# Mutating a nanobody against thionin-like protein 2

The nanobody covered a largely helical, cysteine-rich surface of thionin-like protein 2 from Malpighiales. That surface combined a nonpolar patch, a cluster of mostly acidic charges, and loops bearing serines and threonines.

Target sequence: MKTMEERRARSLMVVFMVLGMAVGQSNASSFGDCYKGCFLLCVLTTSNSLVSCGAECLKDCIIPSSITSLTGKEQTHYFCKFGCASSLCTNFSTKQDPGEEKVAKCVDSCSSRCSKNFSP

Starting nanobody: EVQLVESGGRLVRTGGSLRLSCAASGDTLSIKAVGWFRQAPGKEREVVAEIRLIMDTTWHADFVKGRFTISRDNAKNTVYLQMNSLKPEDTAVYYCAAKDFDYTGFEYPHWGQGTQVTVSS

Here is the predicted structure of the unmutated complex.
């Protein structure tokens, strides 16, 4: 009786959105898809360097649209995470391979640093 | 350069509905997000909604949640704002704005001319 959920989510775009929500337990998977799509679009449509595309996509995939609605503590965490990732996580991406799994792991380590050792 | 043209603003009754369109032209391949903003007379401009085009991720301000919906047409370079249950407080000039791949922080560098929405009692 699990035919409904599995059969209906077969369209690549619909499945991607639905599975992204259903698989939302894995931050690396959701962040990885955002970073990969953003990085590929940036390098395919602009003359920006690989590092610039990486940094722009870290901003887009780390900083939520709701940032101004969050508390000051939450805002500080996201900006700390972005600053850390921009410094440490921009050298894994190449023209052939966005490296989104390595980038995601690097960003996760920044999240941990910003929660424990980087008090205001 | 990116050019943005809003359309669809008009006079509507309280409780009515209206759909705004934002048509993009020019260097549209590098657009990664589109936002709707509004400005009432004597008020500061405020963000209404945003769509991030990579994952079609949408966000709506709390004052319009449940009433307004941002969306896009995948076949066209057009973003929409569906506005339902309109109130006199929604009267404003509505602007669309776009971000491209530019590492200049969190600002929208590209703006349309605006379209007037008037909600009568």
């Amino acid at each position: 009786m699990k035919t409904m959920e599995e059969r209906r989510a077969r369209s690549l775009m619909v499945v991607f959105m639905v599975l992204g929500m259903a698989v939302g337990q894995s931050n690396a998977s959701s962040f990885g898809d955002c970073y990969k799509g953003c990085f590929l679009l940036c390098v395919l449509t602009t003359s920006n360097s690989l590092v610039s595309c990486g940094a722009e996509c870290l901003k887009d995939c780390i900083i939520p649209s709701s940032i101004t609605s969050l508390t000051g503590k939450e805002q500080t965490h996201y900006f700390c995470k972005f600053g850390c990732a921009s410094s440490l996580c921009t050298n894994f991406s190449t023209k052939q391979d966005p490296g989104e799994e390595k980038v995601a792991k690097c960003v996760d380590s920044c999240s941990s640093r910003c929660s424990k050792n980087f008090s205001p | 350069e990116v050019q943005l043209v809003e359309s669809g603003g008009r006079l509507v009754r309280t409780g009515g509905s209206l759909r705004l369109s934002c048509a993009a032209s020019g260097d549209t391949l590098s657009i990664k997000a589109v936002g709707w903003f509004r400005q009432a007379p004597g008020k500061e401009r405020e963000v209404v909604a945003e769509i991030r085009l990579i994952m079609d991720t949408t966000w709506h301000a709390d004052f319009v949640k449940g009433r307004f919906t941002i969306s896009r047409d995948n076949a066209k370079n057009t973003v929409y704002l569906q506005m339902n249950s309109l109130k006199p407080e929604d009267t404003a000039v509505y602007y669309c704005a776009a971000k491209d791949f530019d590492y200049t922080g969190f600002e929208y560098p590209h703006w349309g001319q605006g379209t007037q929405v008037t909600v009568s009692s």

All structures and binding outcomes here were predicted by a model, not measured. Residues are numbered sequentially along each chain, without an antibody numbering scheme.

## I54V

The I54V mutant's predicted binding fell far below that of the starting design. In the binder's CDR2, I54 had rested on the target's helical G37, C38 and L41, but with valine the nanobody could not be placed reliably. Glycine leaves a hollow on a helix, and valine, one carbon smaller than isoleucine, may have left it underfilled.

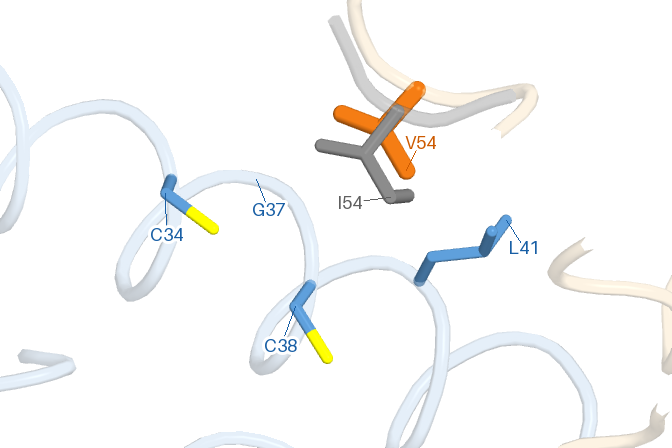
I54V overlaid on the earlier pose near G37, C38 and L41, with the old side chain gray, the new one orange and target residues blue. The close-ups each come from a single predicted structure, whose polar contacts are dashed; the discussion ignores those that don't recur across predictions.

## F101Y

Carrying F101Y, the nanobody was predicted to bind far less readily. F101 in CDR3 had lain against target C38, L41, C42 and T46, with a backbone hydrogen bond to N48. The mutant's pose was uncertain, but tyrosine adds only a hydroxyl, which may have lacked room or a partner in this mostly nonpolar site.

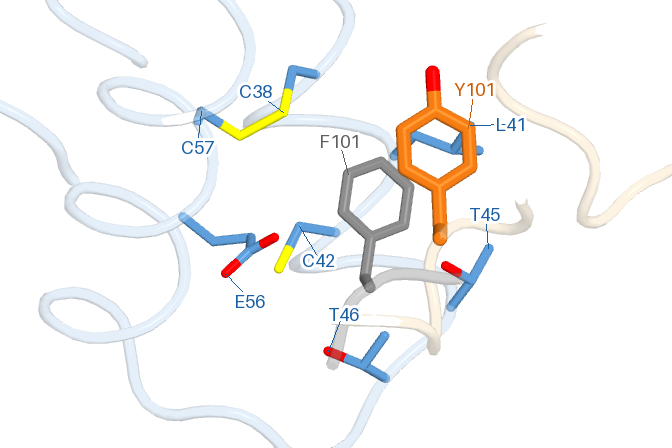
F101Y among target C38, L41, C42 and T46.

## R52K

With R52K installed, the nanobody was an inferior binder in the model. R52 in CDR2 had hydrogen-bonded to target S65 and to the backbone of D60 and I63. Lysine kept the charge, yet no dependable pose emerged. Its single amine probably could not bridge several acceptors as arginine's broad guanidinium group did.

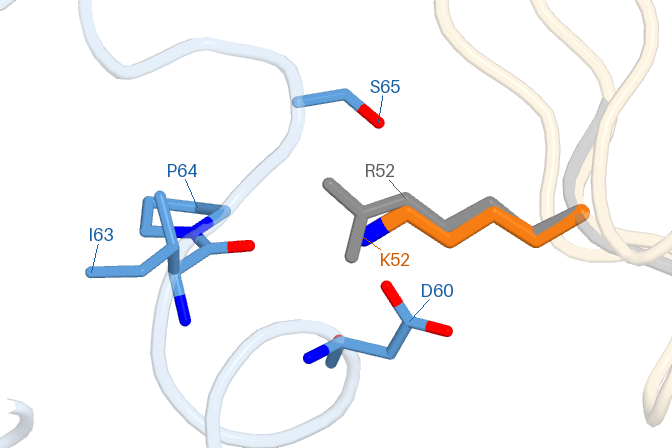
R52K overlaid on the earlier pose, with target D60, I63, P64 and S65.

## W59Q

W59Q greatly weakened predicted binding. The binder's W59, in CDR2, had covered S65 and S66 on a target loop, and the mutant had no well-defined placement. Although glutamine can hydrogen-bond to serines, the result suggested that a wide, flat ring suited this loop better.

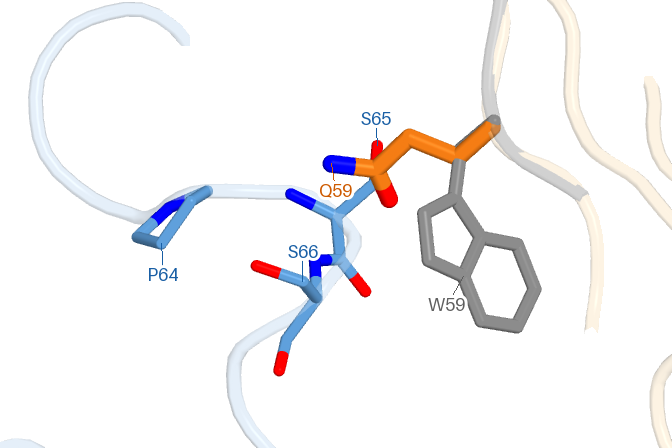
W59Q overlaid on the earlier pose, beside target P64, S65 and S66.

## I54L

The I54L mutant's modelled binding underperformed the best design so far, still the starting nanobody, by a wide margin. Leucine matches isoleucine in size and greasiness but branches one carbon farther out. With no trustworthy pose to inspect, the likeliest inference was that the fit against target G37, C38 and L41 depended on shape.

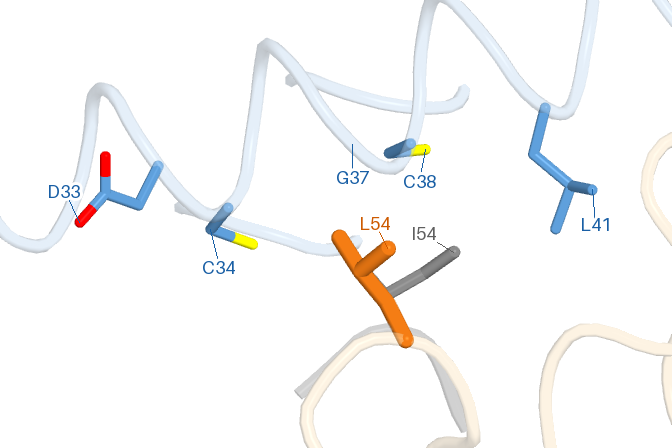
I54L overlaid on the earlier pose, facing target G37, C38 and L41.

## I54F

Given I54F, the nanobody was expected to bind far less readily. Phenylalanine offered more nonpolar surface to target G37, C38 and L41, but the model could not settle on a complex. Smaller, differently branched and larger side chains had all lost at binder position 54, pointing to a close steric match with isoleucine.

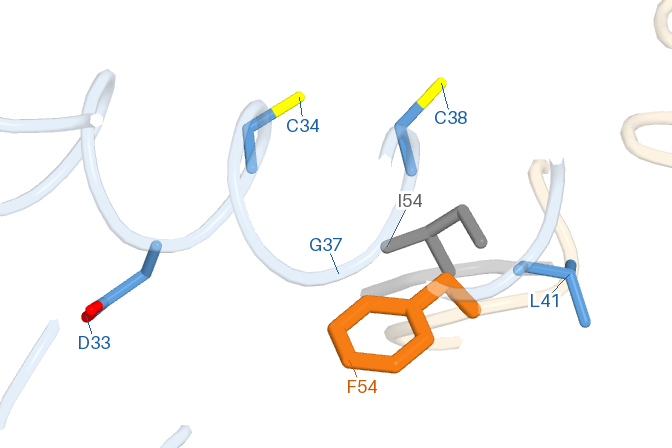
I54F overlaid on the earlier pose, with target D33, C34, G37, C38 and L41.

## L29N

With L29N in place, the design was a far poorer predicted binder. L29 in CDR1 had leaned on target T45, whereas the mutant's position was unclear. Asparagine puts a polar amide close to the backbone and probably offered too little hydrocarbon to the threonine's methyl group.

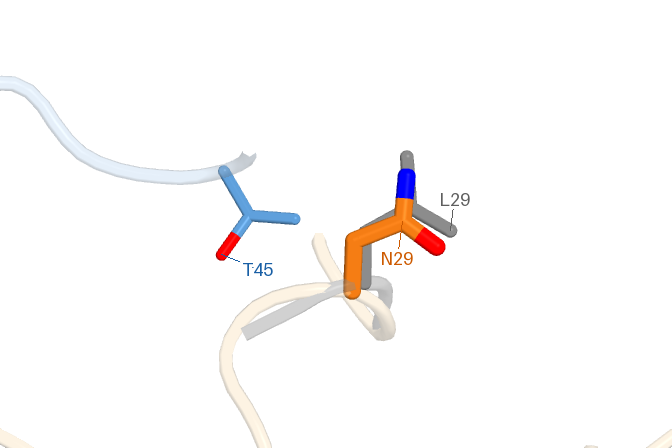
L29N overlaid on the earlier pose, next to target T45.

## F101H

F101H sharply weakened computed binding. Histidine kept a ring at this CDR3 position, but a smaller and more polar one, and gave no convincing pose. It was presumably a poor substitute for phenylalanine against target C38, L41 and C42.

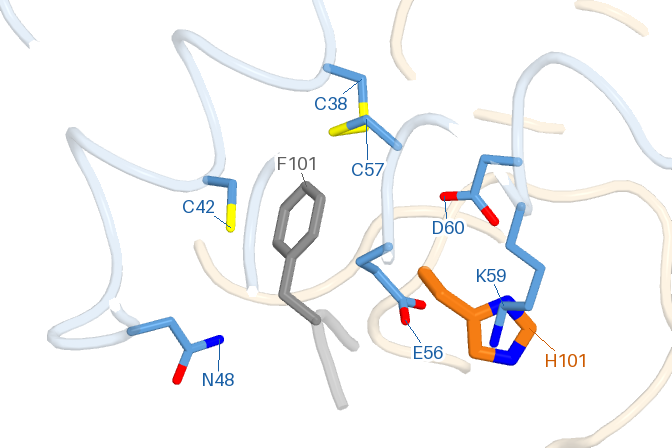
F101H overlaid on the earlier pose, near target C38, C42, N48 and E56.

## D102R

The D102R mutant's predicted binding far outperformed the starting design, and the mutation was carried forward. D102 in CDR3 had only grazed target E56 and K59, and R102 only grazed T46. Elsewhere, packing was lost between binder K32 and target E56, binder F101 and target T46, and binder Y103 and target A55.

These contacts did not explain the gain. One possibility was electrostatic: exchanging a negative charge for a positive one could suit a surface bearing E56 and D60, even without a salt bridge.

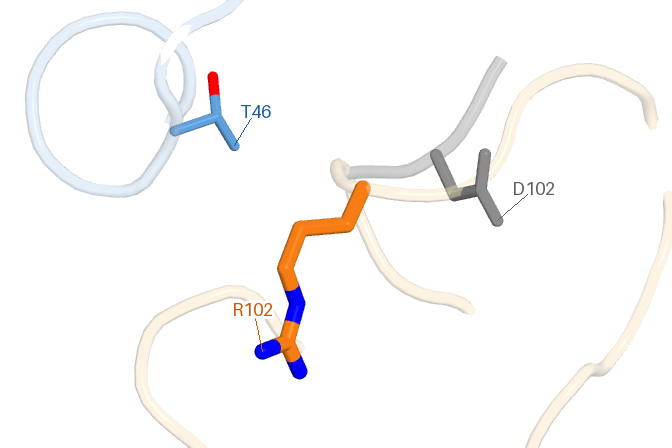
D102R near target T46, with the old binder laid onto the new pose.

## K32D

Once K32D was added, the nanobody was predicted to bind far less readily than the D102R design. K32 in CDR1 had formed salt bridges with target E56 and D60, despite the like charge of target K59 nearby. The mutant could not be positioned with confidence. Repulsion from the two acids probably outweighed any attraction between aspartate and K59.

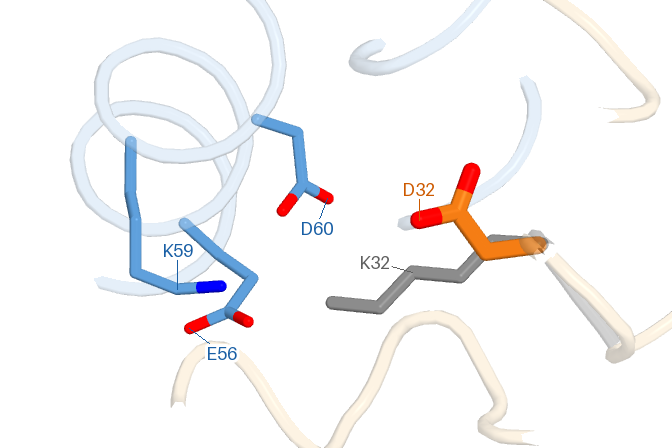
K32D overlaid on the earlier pose, among target E56, K59 and D60.

## R102L

With R102L installed, the nanobody was a much inferior binder in the prediction, so arginine stayed. Leucine packed against target T46, which arginine had merely brushed, and binder K32 regained its packing on target E56. More contact thus accompanied a worse outcome. Arginine's advantage over both aspartate and leucine suggested that positive charge itself helped, beyond the removal of an acid.

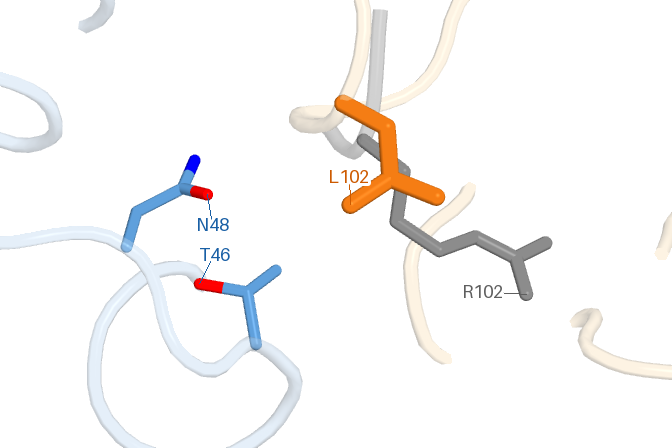
R102L beside target T46 and N48.

## M55R

M55R severely weakened modelled binding. M55 in CDR2 had sat against target D33 and C34. Arginine could in principle have paired with D33, but no reliable complex was found. Methionine's flexible, nonpolar chain may have fitted beside the cysteine where a bulky charged group could not.

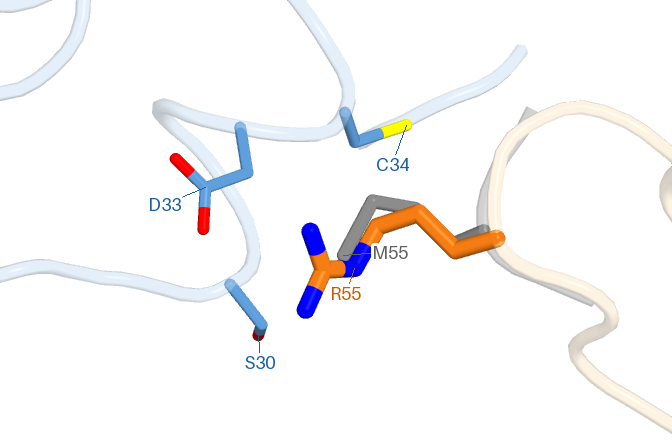
M55R overlaid on the earlier pose, with target S30, D33 and C34.

## F101K

The F101K mutant's computed binding trailed far behind the best design so far. The binder's F101 had still covered target C38, L41 and C42, and lysine left the pose unresolved. Like tyrosine and histidine, it brought polarity to a site that apparently needed a plain hydrophobic ring.

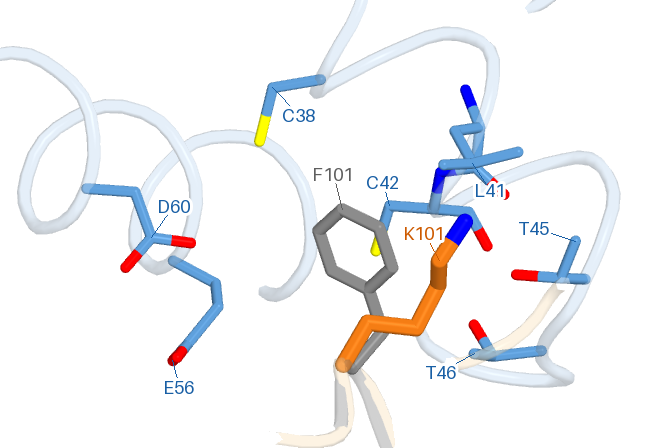
F101K overlaid on the earlier pose, near target C38, L41, C42, E56 and D60.

## L29R

Bearing L29R, the nanobody was predicted to bind more readily, and the mutation was kept alongside D102R. In the D102R design, L29 of CDR1 had only skimmed target L41 and T45, whereas R29 packed against T45. Arginine's long hydrocarbon stem may have supplied reach that leucine and asparagine lacked, while its charge could have suited the target's acidic residues.

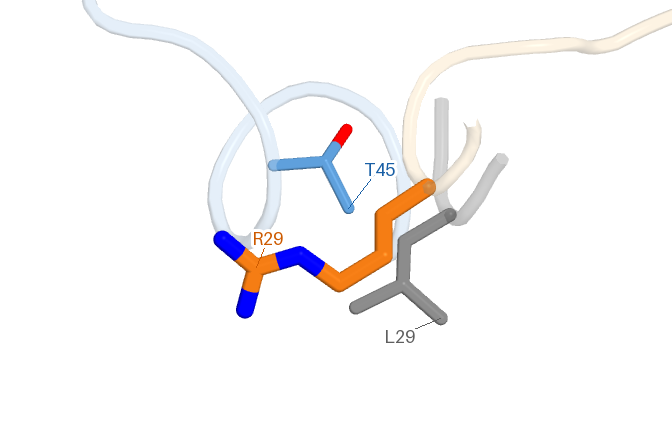
L29R next to target T45.

## E50D

With E50D introduced, the nanobody was a far weaker predicted binder than the best design so far, and glutamate was retained. E50 in CDR2 had hydrogen-bonded to target S65, which D50 scarcely reached. Because the charge was unchanged, the loss probably came from shortening the side chain by one methylene group.

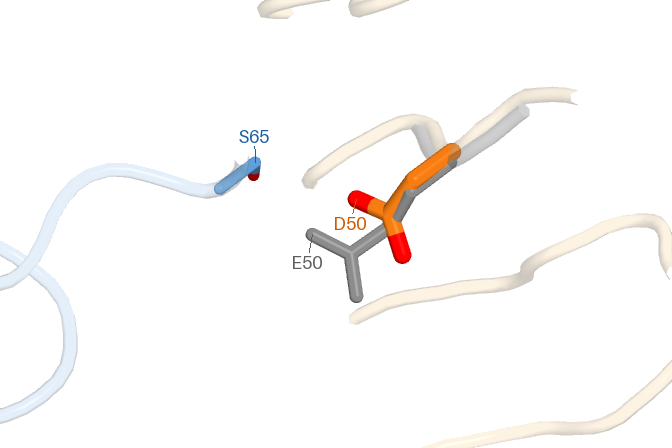
E50D beside target S65.

## The final design and what this target wanted

The best design overall carried L29R and D102R, and its predicted binding was far better than that of the starting nanobody, with a confidently modelled interface.

Final nanobody: EVQLVESGGRLVRTGGSLRLSCAASGDTRSIKAVGWFRQAPGKEREVVAEIRLIMDTTWHADFVKGRFTISRDNAKNTVYLQMNSLKPEDTAVYYCAAKDFRYTGFEYPHWGQGTQVTVSS

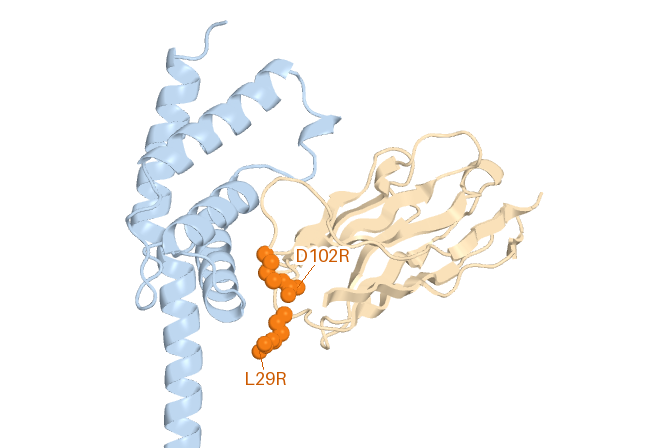
The final complex, with the target pale blue, the binder pale orange and the side chains changed by L29R and D102R as orange spheres.

The predictions favored closely fitted nonpolar side chains on the target's helical patch: binder I54 over G37, C38 and L41, binder F101 over C38, L41 and C42, and binder M55 beside C34. Around target S65, they favored the binder's full-length E50, the multiple hydrogen bonds of R52 and the broad ring of W59. Binder G105 and F106 also met target K59, with F106 extending to I63 and F79, but neither was varied.

Positive charge was favored at binder position 32, facing target E56 and D60, and arginine was preferred at the lightly engaged positions 29 and 102. The predictions argued against reshaping I54, adding polarity at 55 or 101, shortening the side chains at 50, 52 or 59, placing asparagine at 29, and putting acids at 32 or 102. Gains came where the binder had made little contact, while even conservative mutations of its closely fitted residues lowered predicted binding.